Engineer: The target is an O-acyltransferase WSD1-like N-terminal domain-containing protein from Actinomycetota.

Target sequence: MPAERLTALDASFLYLEKPGVHMHVAGLSIFGPREDGTHLTYDDVERVVEARLRLAPRLRRKLLAVPGNISRPVWVDDDRFDLDFHLRRASVPSPGGRFELERAAGRVLSRPLDRTKPLWELYVFEDLAEDRTAVLLKLHHAMADGIGG

Starting minibinder: MKKKDLNNLREYNEDPIFIFDGLLSKEEAEKLARKTLKIYLPLFFDDDDDDDYEIELIKNEDNKTILKIKKKKK

Predicted starting complex, target first:
């Protein structure tokens, strides 16, 4: 089965990337506490994502660069896919409100993704005020753009 | 199976926020947001589709585009 090749448009996003300019896409969701007053945990998020990962198969693929850049990179399955690499714990400073969360998200988004892995990370923030939990899905633009087809 | 976890992830207290690198036009931002929703929603929710959401541009500064993602009323 031939590997899917990164489209010319998706490749242009990777080639346009510069230091300090990343092509990240992120979704930030905030969940309130459960009815019993406990909060959504990292382990809860891990279980949900693990059960649903098959619904987004691109998230198990990585880019393979061709030596010498003589052709565009191709998407290949990550034979060593490790969900624990992609799921991250994160904290926000007191008082753990919206402002602190957004600043923490900004720090996360300022760091590049590891190009040797599938181009996404998911962060779980458990230290929010009012027993809230936040989840930040961080993707490279190329990962998001390729889903539309 | 996992119904408790799905229930917790299906209930938002607040509309989600999308944050994109770069200063995108409203049209560009909406297109990218809908593609992002096609990844985001299956990971966390049953039966939601990107067409169930409205996209509102909140701010476009500091080389970021920030959107509010509002579920449409049925």
């Amino acid at each position: 089965m031939p590997a899917e090749r990164l489209t010319a448009l998706d490749a242009s996003f990777l080639y346009l990337e510069k230091p300090g300019v990343h092509m990240h896409v992120a979704g930030l969701s905030i969940f309130g506490p459960r009815e019993d007053g406990t909060h959504l945990t990292y382990d809860d998020v891990e279980r949900v994502v693990e059960a649903r990962l098959r619904l987004a198969p691109r998230l198990r693929r990585k880019l393979l660069a061709v030596p010498g850049n003589i052709s565009r990179p191709v998407w290949v399955d990550d034979d060593r896919f490790d969900l624990d690499f992609h799921l991250r714990r994160a904290s926000v400073p007191s008082p753990g409100g919206r402002f602190e969360l957004e600043r923490a998200a900004g720090r996360v988004l300022s760091r590049p993704l590891d190009r040797t892995k599938p181009l996404w990370e998911l962060y779980v923030f458990e230290d929010l005020a009012e027993d809230r939990t936040a989840v930040l899905l961080k993707l490279h633009h190329a990962m998001a753009d390729g889903i539309g087809g | 199976m996992k119904k408790k976890d799905l229930n917790n992830l299906r209930e938002y207290n607040e509309d989600p926020i999308f944050i994109f690198d770069g200063l995108l036009s409203k049209e560009e931002a909406e297109k990218l947001a809908r593609k992002t929703l096609k990844i985001y929603l299956p990971l966390f929710f049953d039966d939601d589709d990107d067409d169930d959401y409205e996209i509102e541009l909140i701010k476009n500064e500091d080389n970021k585009t920030i959107l509010k993602i509002k579920k449409k009323k049925k």

Analyst: Every structure and binding outcome here is a model's prediction, not a measurement.

Engineer: What comes of the binder swaps Ala29Val, Leu32Ile, Tyr40Phe and Ile69Leu?

Analyst: Predicted affinity holds level, so the start remains the incumbent. The pose shifts, and Phe40, in the binder's helix, loses the hydrogen bond to target Ser29 but still lies against target Leu137. The ring may matter more than its hydroxyl.

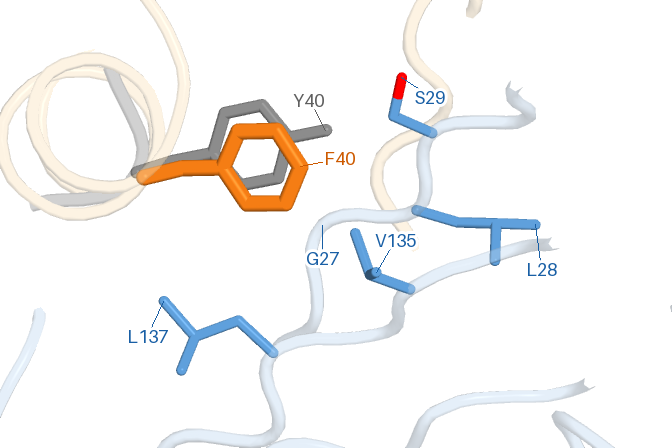
Tyr40Phe near target Ser29 and Leu137, with the old side chain gray, the new orange and the target blue. Here and below, any dashes link polar atoms that lie close in one sampled model; the text follows the consensus of the predictions, so the two can differ.

Engineer: And Glu11Gln, Glu14Phe, Thr36Ile and Asn63Glu?

Analyst: Computed binding goes down sharply. On the binder's first strand, Phe14 trades a salt bridge to target Arg132 for packing against Ser29 and Phe31. Binder Asp21 also releases target His24. Either loss could contribute.

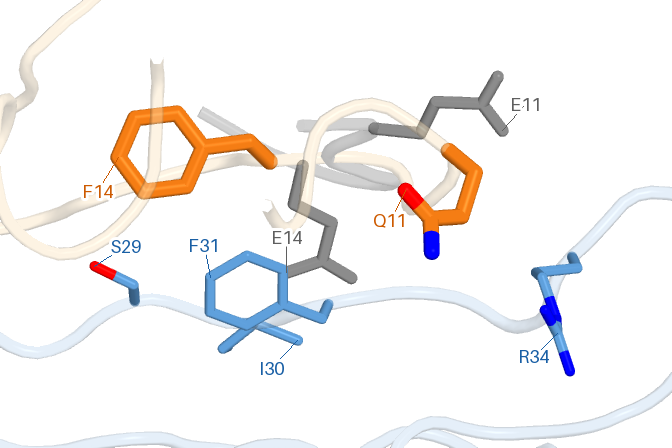
Glu14Phe and Glu11Gln with target Ser29, Phe31 and Arg34.

Engineer: What about Glu11Leu, Asn13His, Pro16Ala and Ile19Leu?

Analyst: They roughly tie with the incumbent, which stays. Strand residue Leu19 leaves target Leu109 but keeps its backbone bond to Ala26, while binder His13 adds a hydrogen bond to target Ser29. Gains and losses may cancel.

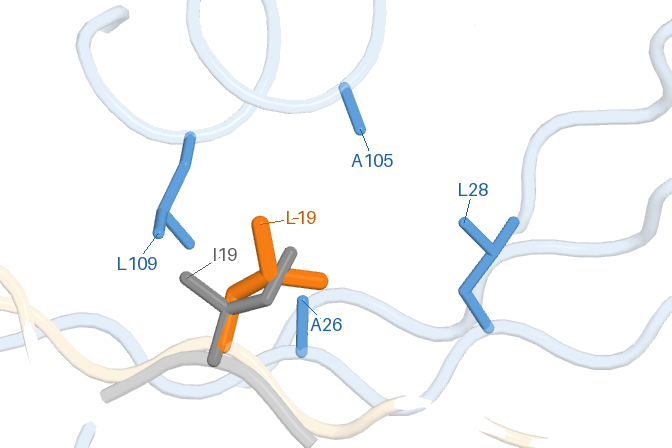
Ile19Leu with target Ala26 and Leu109.

Engineer: Asn7Asp with Asn13Val?

Analyst: Predicted affinity is essentially unchanged, and neither loop swap is kept. Binder position 7 has no lasting contact either way, and Val13 meets target Phe31 as asparagine does.

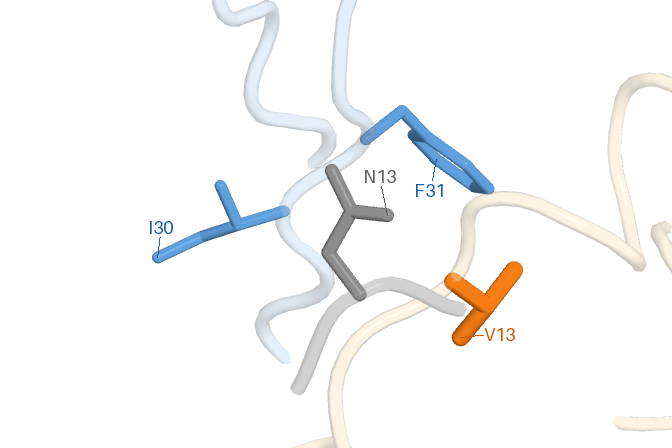
Asn13Val with target Ile30 and Phe31.

Engineer: How do Tyr12Glu and Pro42Ile fare?

Analyst: The pair is inferior by the score. In the binder's early loop, a charge replaces the ring resting on target Phe31. Helix position 42 loses its backbone bond to target Arg52, and binder Asp46 loses its salt bridge there, so either swap could be responsible.

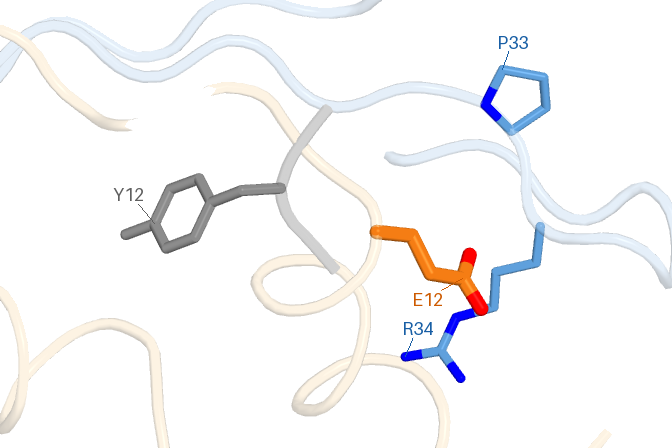
Tyr12Glu with target Pro33 and Arg34.

Engineer: Asn13Pro and Leu32Arg?

Analyst: Predicted affinity falls. Binder Pro13 moves from target Phe31 to Gly32, while the helix's new arginine hydrogen-bonds to target His141 but leaves Val25. Binder Glu14 also loses its bridge to target Arg132.

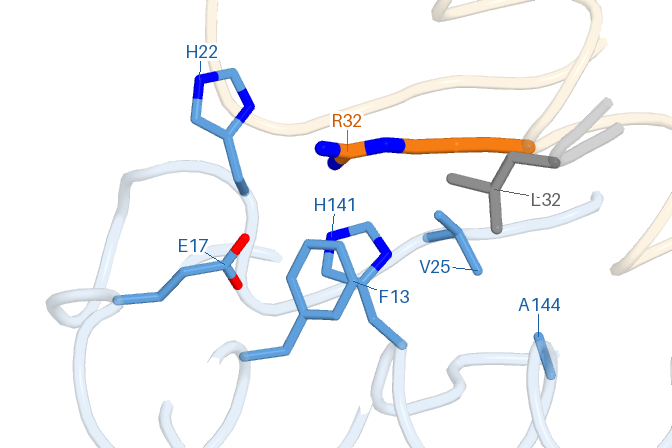
Leu32Arg with target Val25 and His141.

Engineer: What does a trial of Asp5Asn, Ile17Glu, Phe18Ile and Leu32Arg give?

Analyst: Computed binding goes up, and all four swaps enter the incumbent. Strand residue Glu17 keeps its backbone bond to target Leu28 and adds a salt bridge to Arg98, which isoleucine cannot make. Binder Arg32 takes over from Lys35 in pairing with target Asp145, while Asn5 and Ile18 only graze the target. Charge matching may help, but no swap is isolated, and Leu32Arg also appears in the previous, inferior variant.

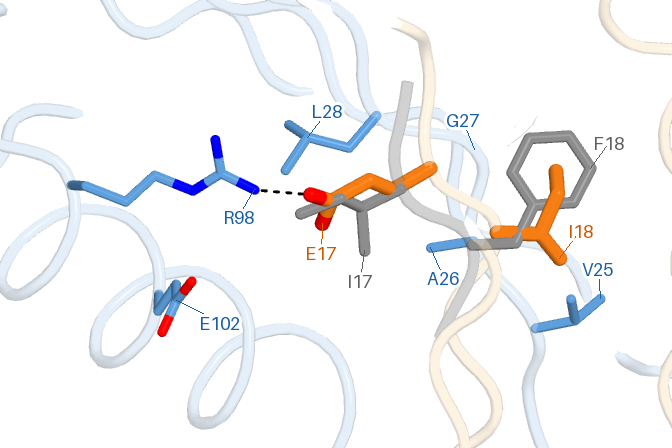
Ile17Glu and Phe18Ile with target Gly27, Leu28 and Arg98.

Engineer: From there, Asn5Phe, Asn13Gln, Glu17Leu and Ile18Arg?

Analyst: That design is far inferior by the score. The pose shifts, and none of the new residues finds a stable partner. Binder positions 17 and 19 lose their backbone bonds to target Leu28 and Ala26, suggesting that the strand pairing comes apart.

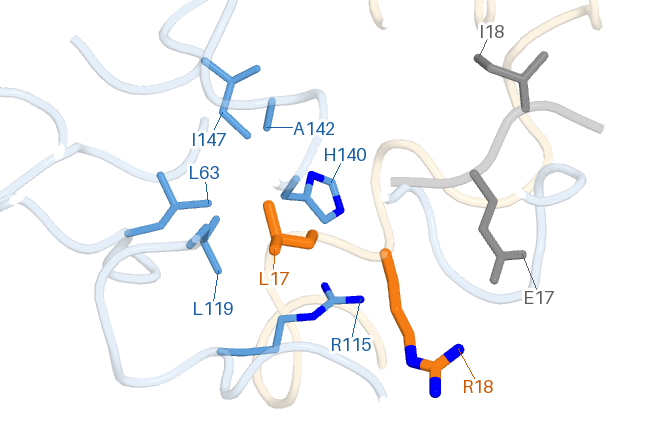
Glu17Leu and Ile18Arg with target Arg115, Leu119 and His140.

Engineer: Lys4His, Asn5Ile, Leu9Asn and Phe20Trp?

Analyst: Computed binding goes down. The strand's larger Trp20 reaches beyond target Val25 to Met23, His24 and His141, but neighbouring binder Asp21 loses hydrogen bonds. In the loop, polar Asn9 gives up leucine's packing with target Phe31 and Leu40, another plausible cost.

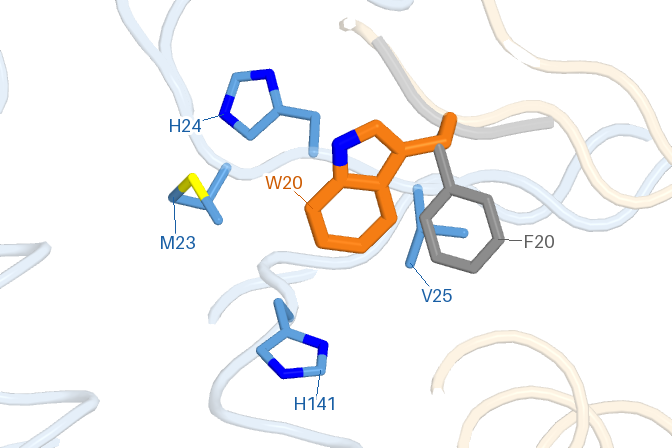
Phe20Trp with target Met23, His24, Val25 and His141.

Engineer: What about Pro42Glu and Phe44Tyr, in the helix?

Analyst: Predicted affinity falls. Glu42 retains the backbone bond to target Arg52. Tyr44 stays against target Leu122 and Val135 but leaves Val49. Its hydroxyl may suit that greasy patch poorly, though the swaps cannot be separated.

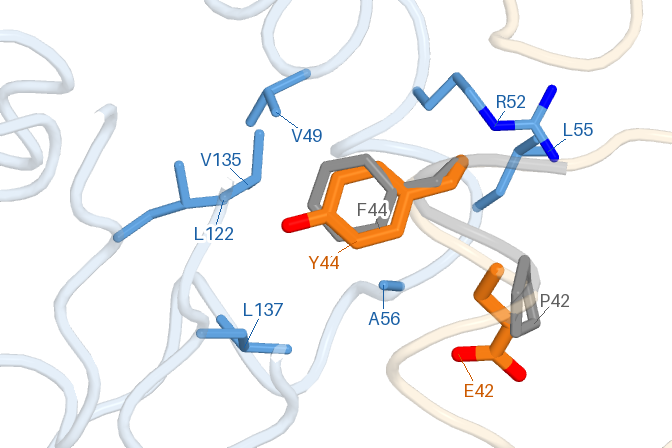
Phe44Tyr and Pro42Glu with target Val49, Arg52, Leu122 and Val135.

Engineer: Tyr12Leu, Leu23Ser, Tyr40Gln and Phe45Tyr?

Analyst: By the score, the result is inferior. Binder Gln40 still hydrogen-bonds to target Ser29 but loses Leu137, again hinting that the ring matters. Binder Tyr45 slips off target Phe31, although Leu12 gains contact with it.

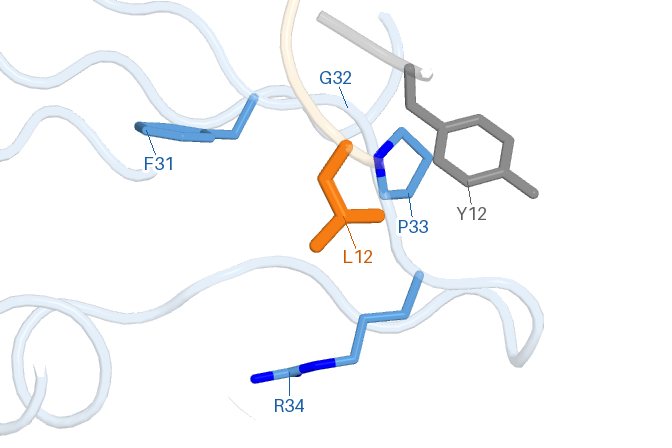
Tyr12Leu with target Phe31, Gly32 and Arg34.

Engineer: And Tyr12Thr with Phe20Trp?

Analyst: Predicted affinity falls steeply. The small Thr12 only brushes target Gly32, where tyrosine packs. Trp20 adds target His141, but binder Asp21 loses hydrogen bonds to the backbone of target Met23 and His24. Both tryptophan trials share that loss, so its bulk may disturb its neighbour.

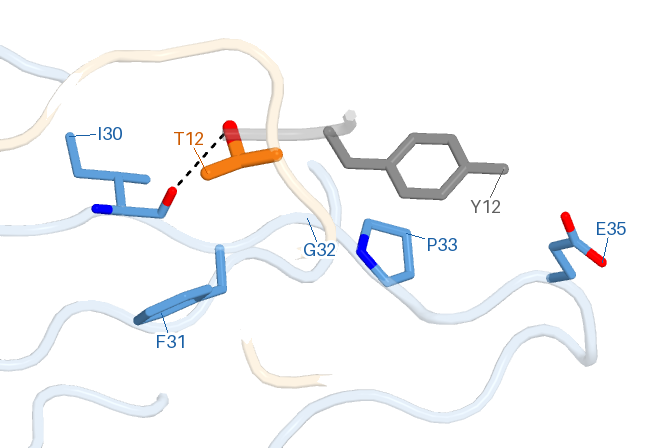
Tyr12Thr with target Ile30, Phe31 and Gly32.

Engineer: Lys4Ile and Leu9Ile?

Analyst: Computed binding stays about even, leaving the incumbent in place. Ile4 preserves the backbone bond to target Arg52, and Ile9 covers target Phe31, Arg34 and Leu40 as leucine does. A similar hydrophobic side chain seems sufficient there.

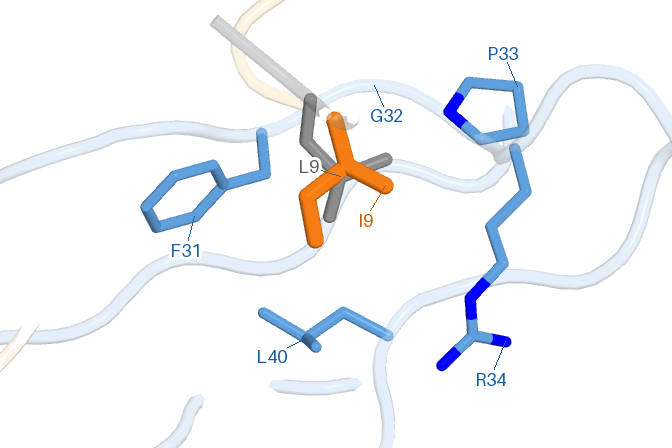
Leu9Ile with target Phe31, Arg34 and Leu40.

Engineer: How about Pro16Tyr, Glu17Asp, Ile18Leu and Asp21Gly?

Analyst: Computed binding goes down a long way. In a shifted pose, the shorter Asp17 lacks both the bridge to target Arg98 and the backbone bond to Leu28. Binder Gly21 loses the bonds to target Met23 and His24. The strand appears to loosen at both ends.

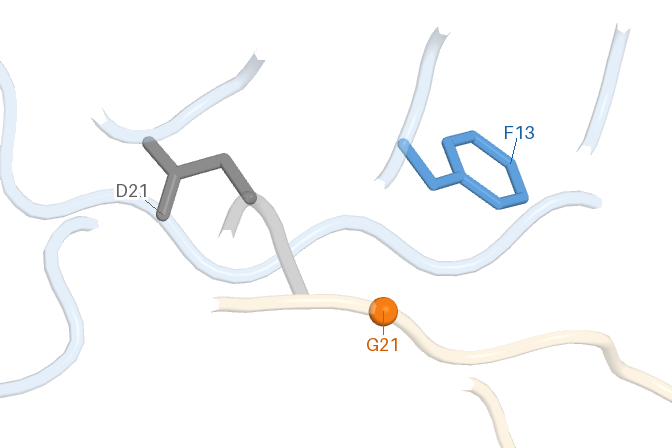
Asp21Gly with target Phe13.

Engineer: Glu17Lys, Phe20Tyr, Tyr40Asn and Phe44Val?

Analyst: This variant is greatly inferior by the score. It cannot be placed reliably, so contacts offer no explanation. A positive charge near target Arg98 and the removal of two helix rings are possible causes.

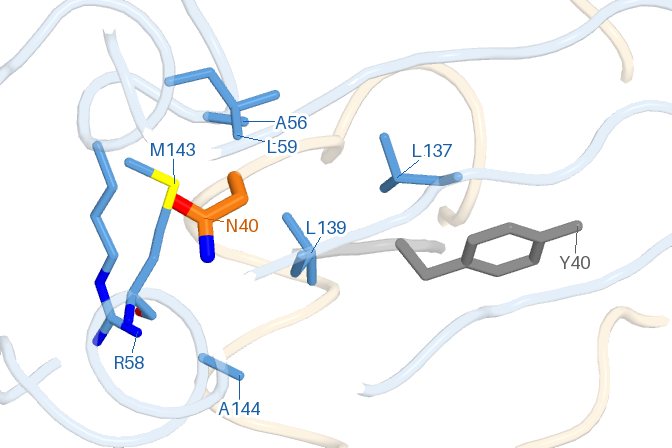
Tyr40Asn, overlaid on the earlier pose, with target Leu59, Leu137 and Met143.

Engineer: Pro16Met and Thr36Val?

Analyst: Predicted affinity rises, and both swaps join the incumbent. Strand residue Met16, like proline, only skims target Leu28 and Ser29. Helix residue Val36 still meets target Val25, with a methyl replacing threonine's hydroxyl. That may suit a nonpolar neighbour, but isoleucine here belongs to a far inferior variant, and neither swap is tested alone. Elsewhere, binder Leu9 gains target Val48 and binder Tyr12 gains target Leu40, while the bridge to target Asp145 disappears. The contacts leave the cause uncertain.

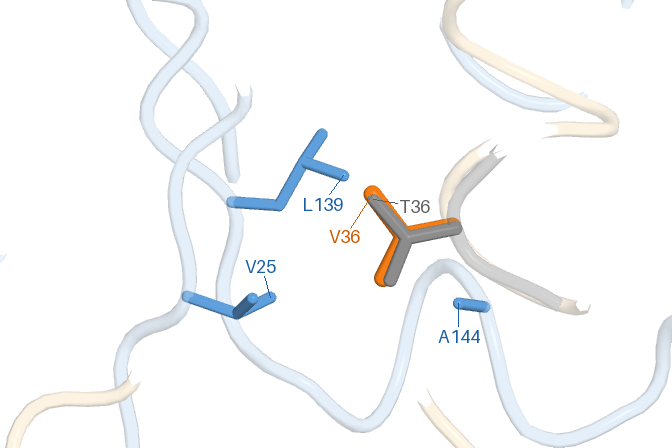
Thr36Val with target Val25, Leu139 and Ala144.

Engineer: Which design is best overall?

Analyst: The one carrying Asp5Asn, Pro16Met, Ile17Glu, Phe18Ile, Leu32Arg and Thr36Val. It is superior to the start by the score, with a confidently predicted interface.

Final sequence: MKKKNLNNLREYNEDMEIIFDGLLSKEEAEKRARKVLKIYLPLFFDDDDDDDYEIELIKNEDNKTILKIKKKKK

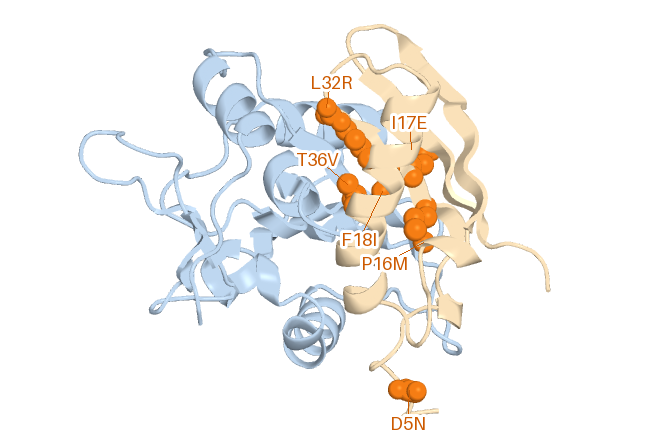
The final complex, with the target pale blue, the binder pale orange and side chains changed from the start as orange spheres.

Engineer: What does this target want from a binder?

Analyst: The predictions favor backbone pairing of binder residues 14 to 21 with target Ile30, Leu28, Ala26 and His24. Acidic side chains suit this stretch: in the final design, Glu14 bridges to target Arg132, Asp15 rather than Glu17 bridges to target Arg98, and Asp21 rests on target His24.

They also favor a hydrophobic binder face: Phe20 and Val36 on target Val25, Ile39 and Leu43 on target Leu59, an aromatic residue at 40 on target Leu137, and Phe44 on target Val49 and Val135. Around target Phe31, the preferred binder residues are leucine or isoleucine at 9, Tyr12 and Phe45. Backbone bonds from the helix end and the charge of binder Asp46 hold target Arg52.

The predictions disfavor disrupted strand pairing, small polar or charged replacements at binder positions 9, 12 and 40, tryptophan at 20, and added hydroxyls at 44 and 45. Each warning is an inference from swaps made in combination.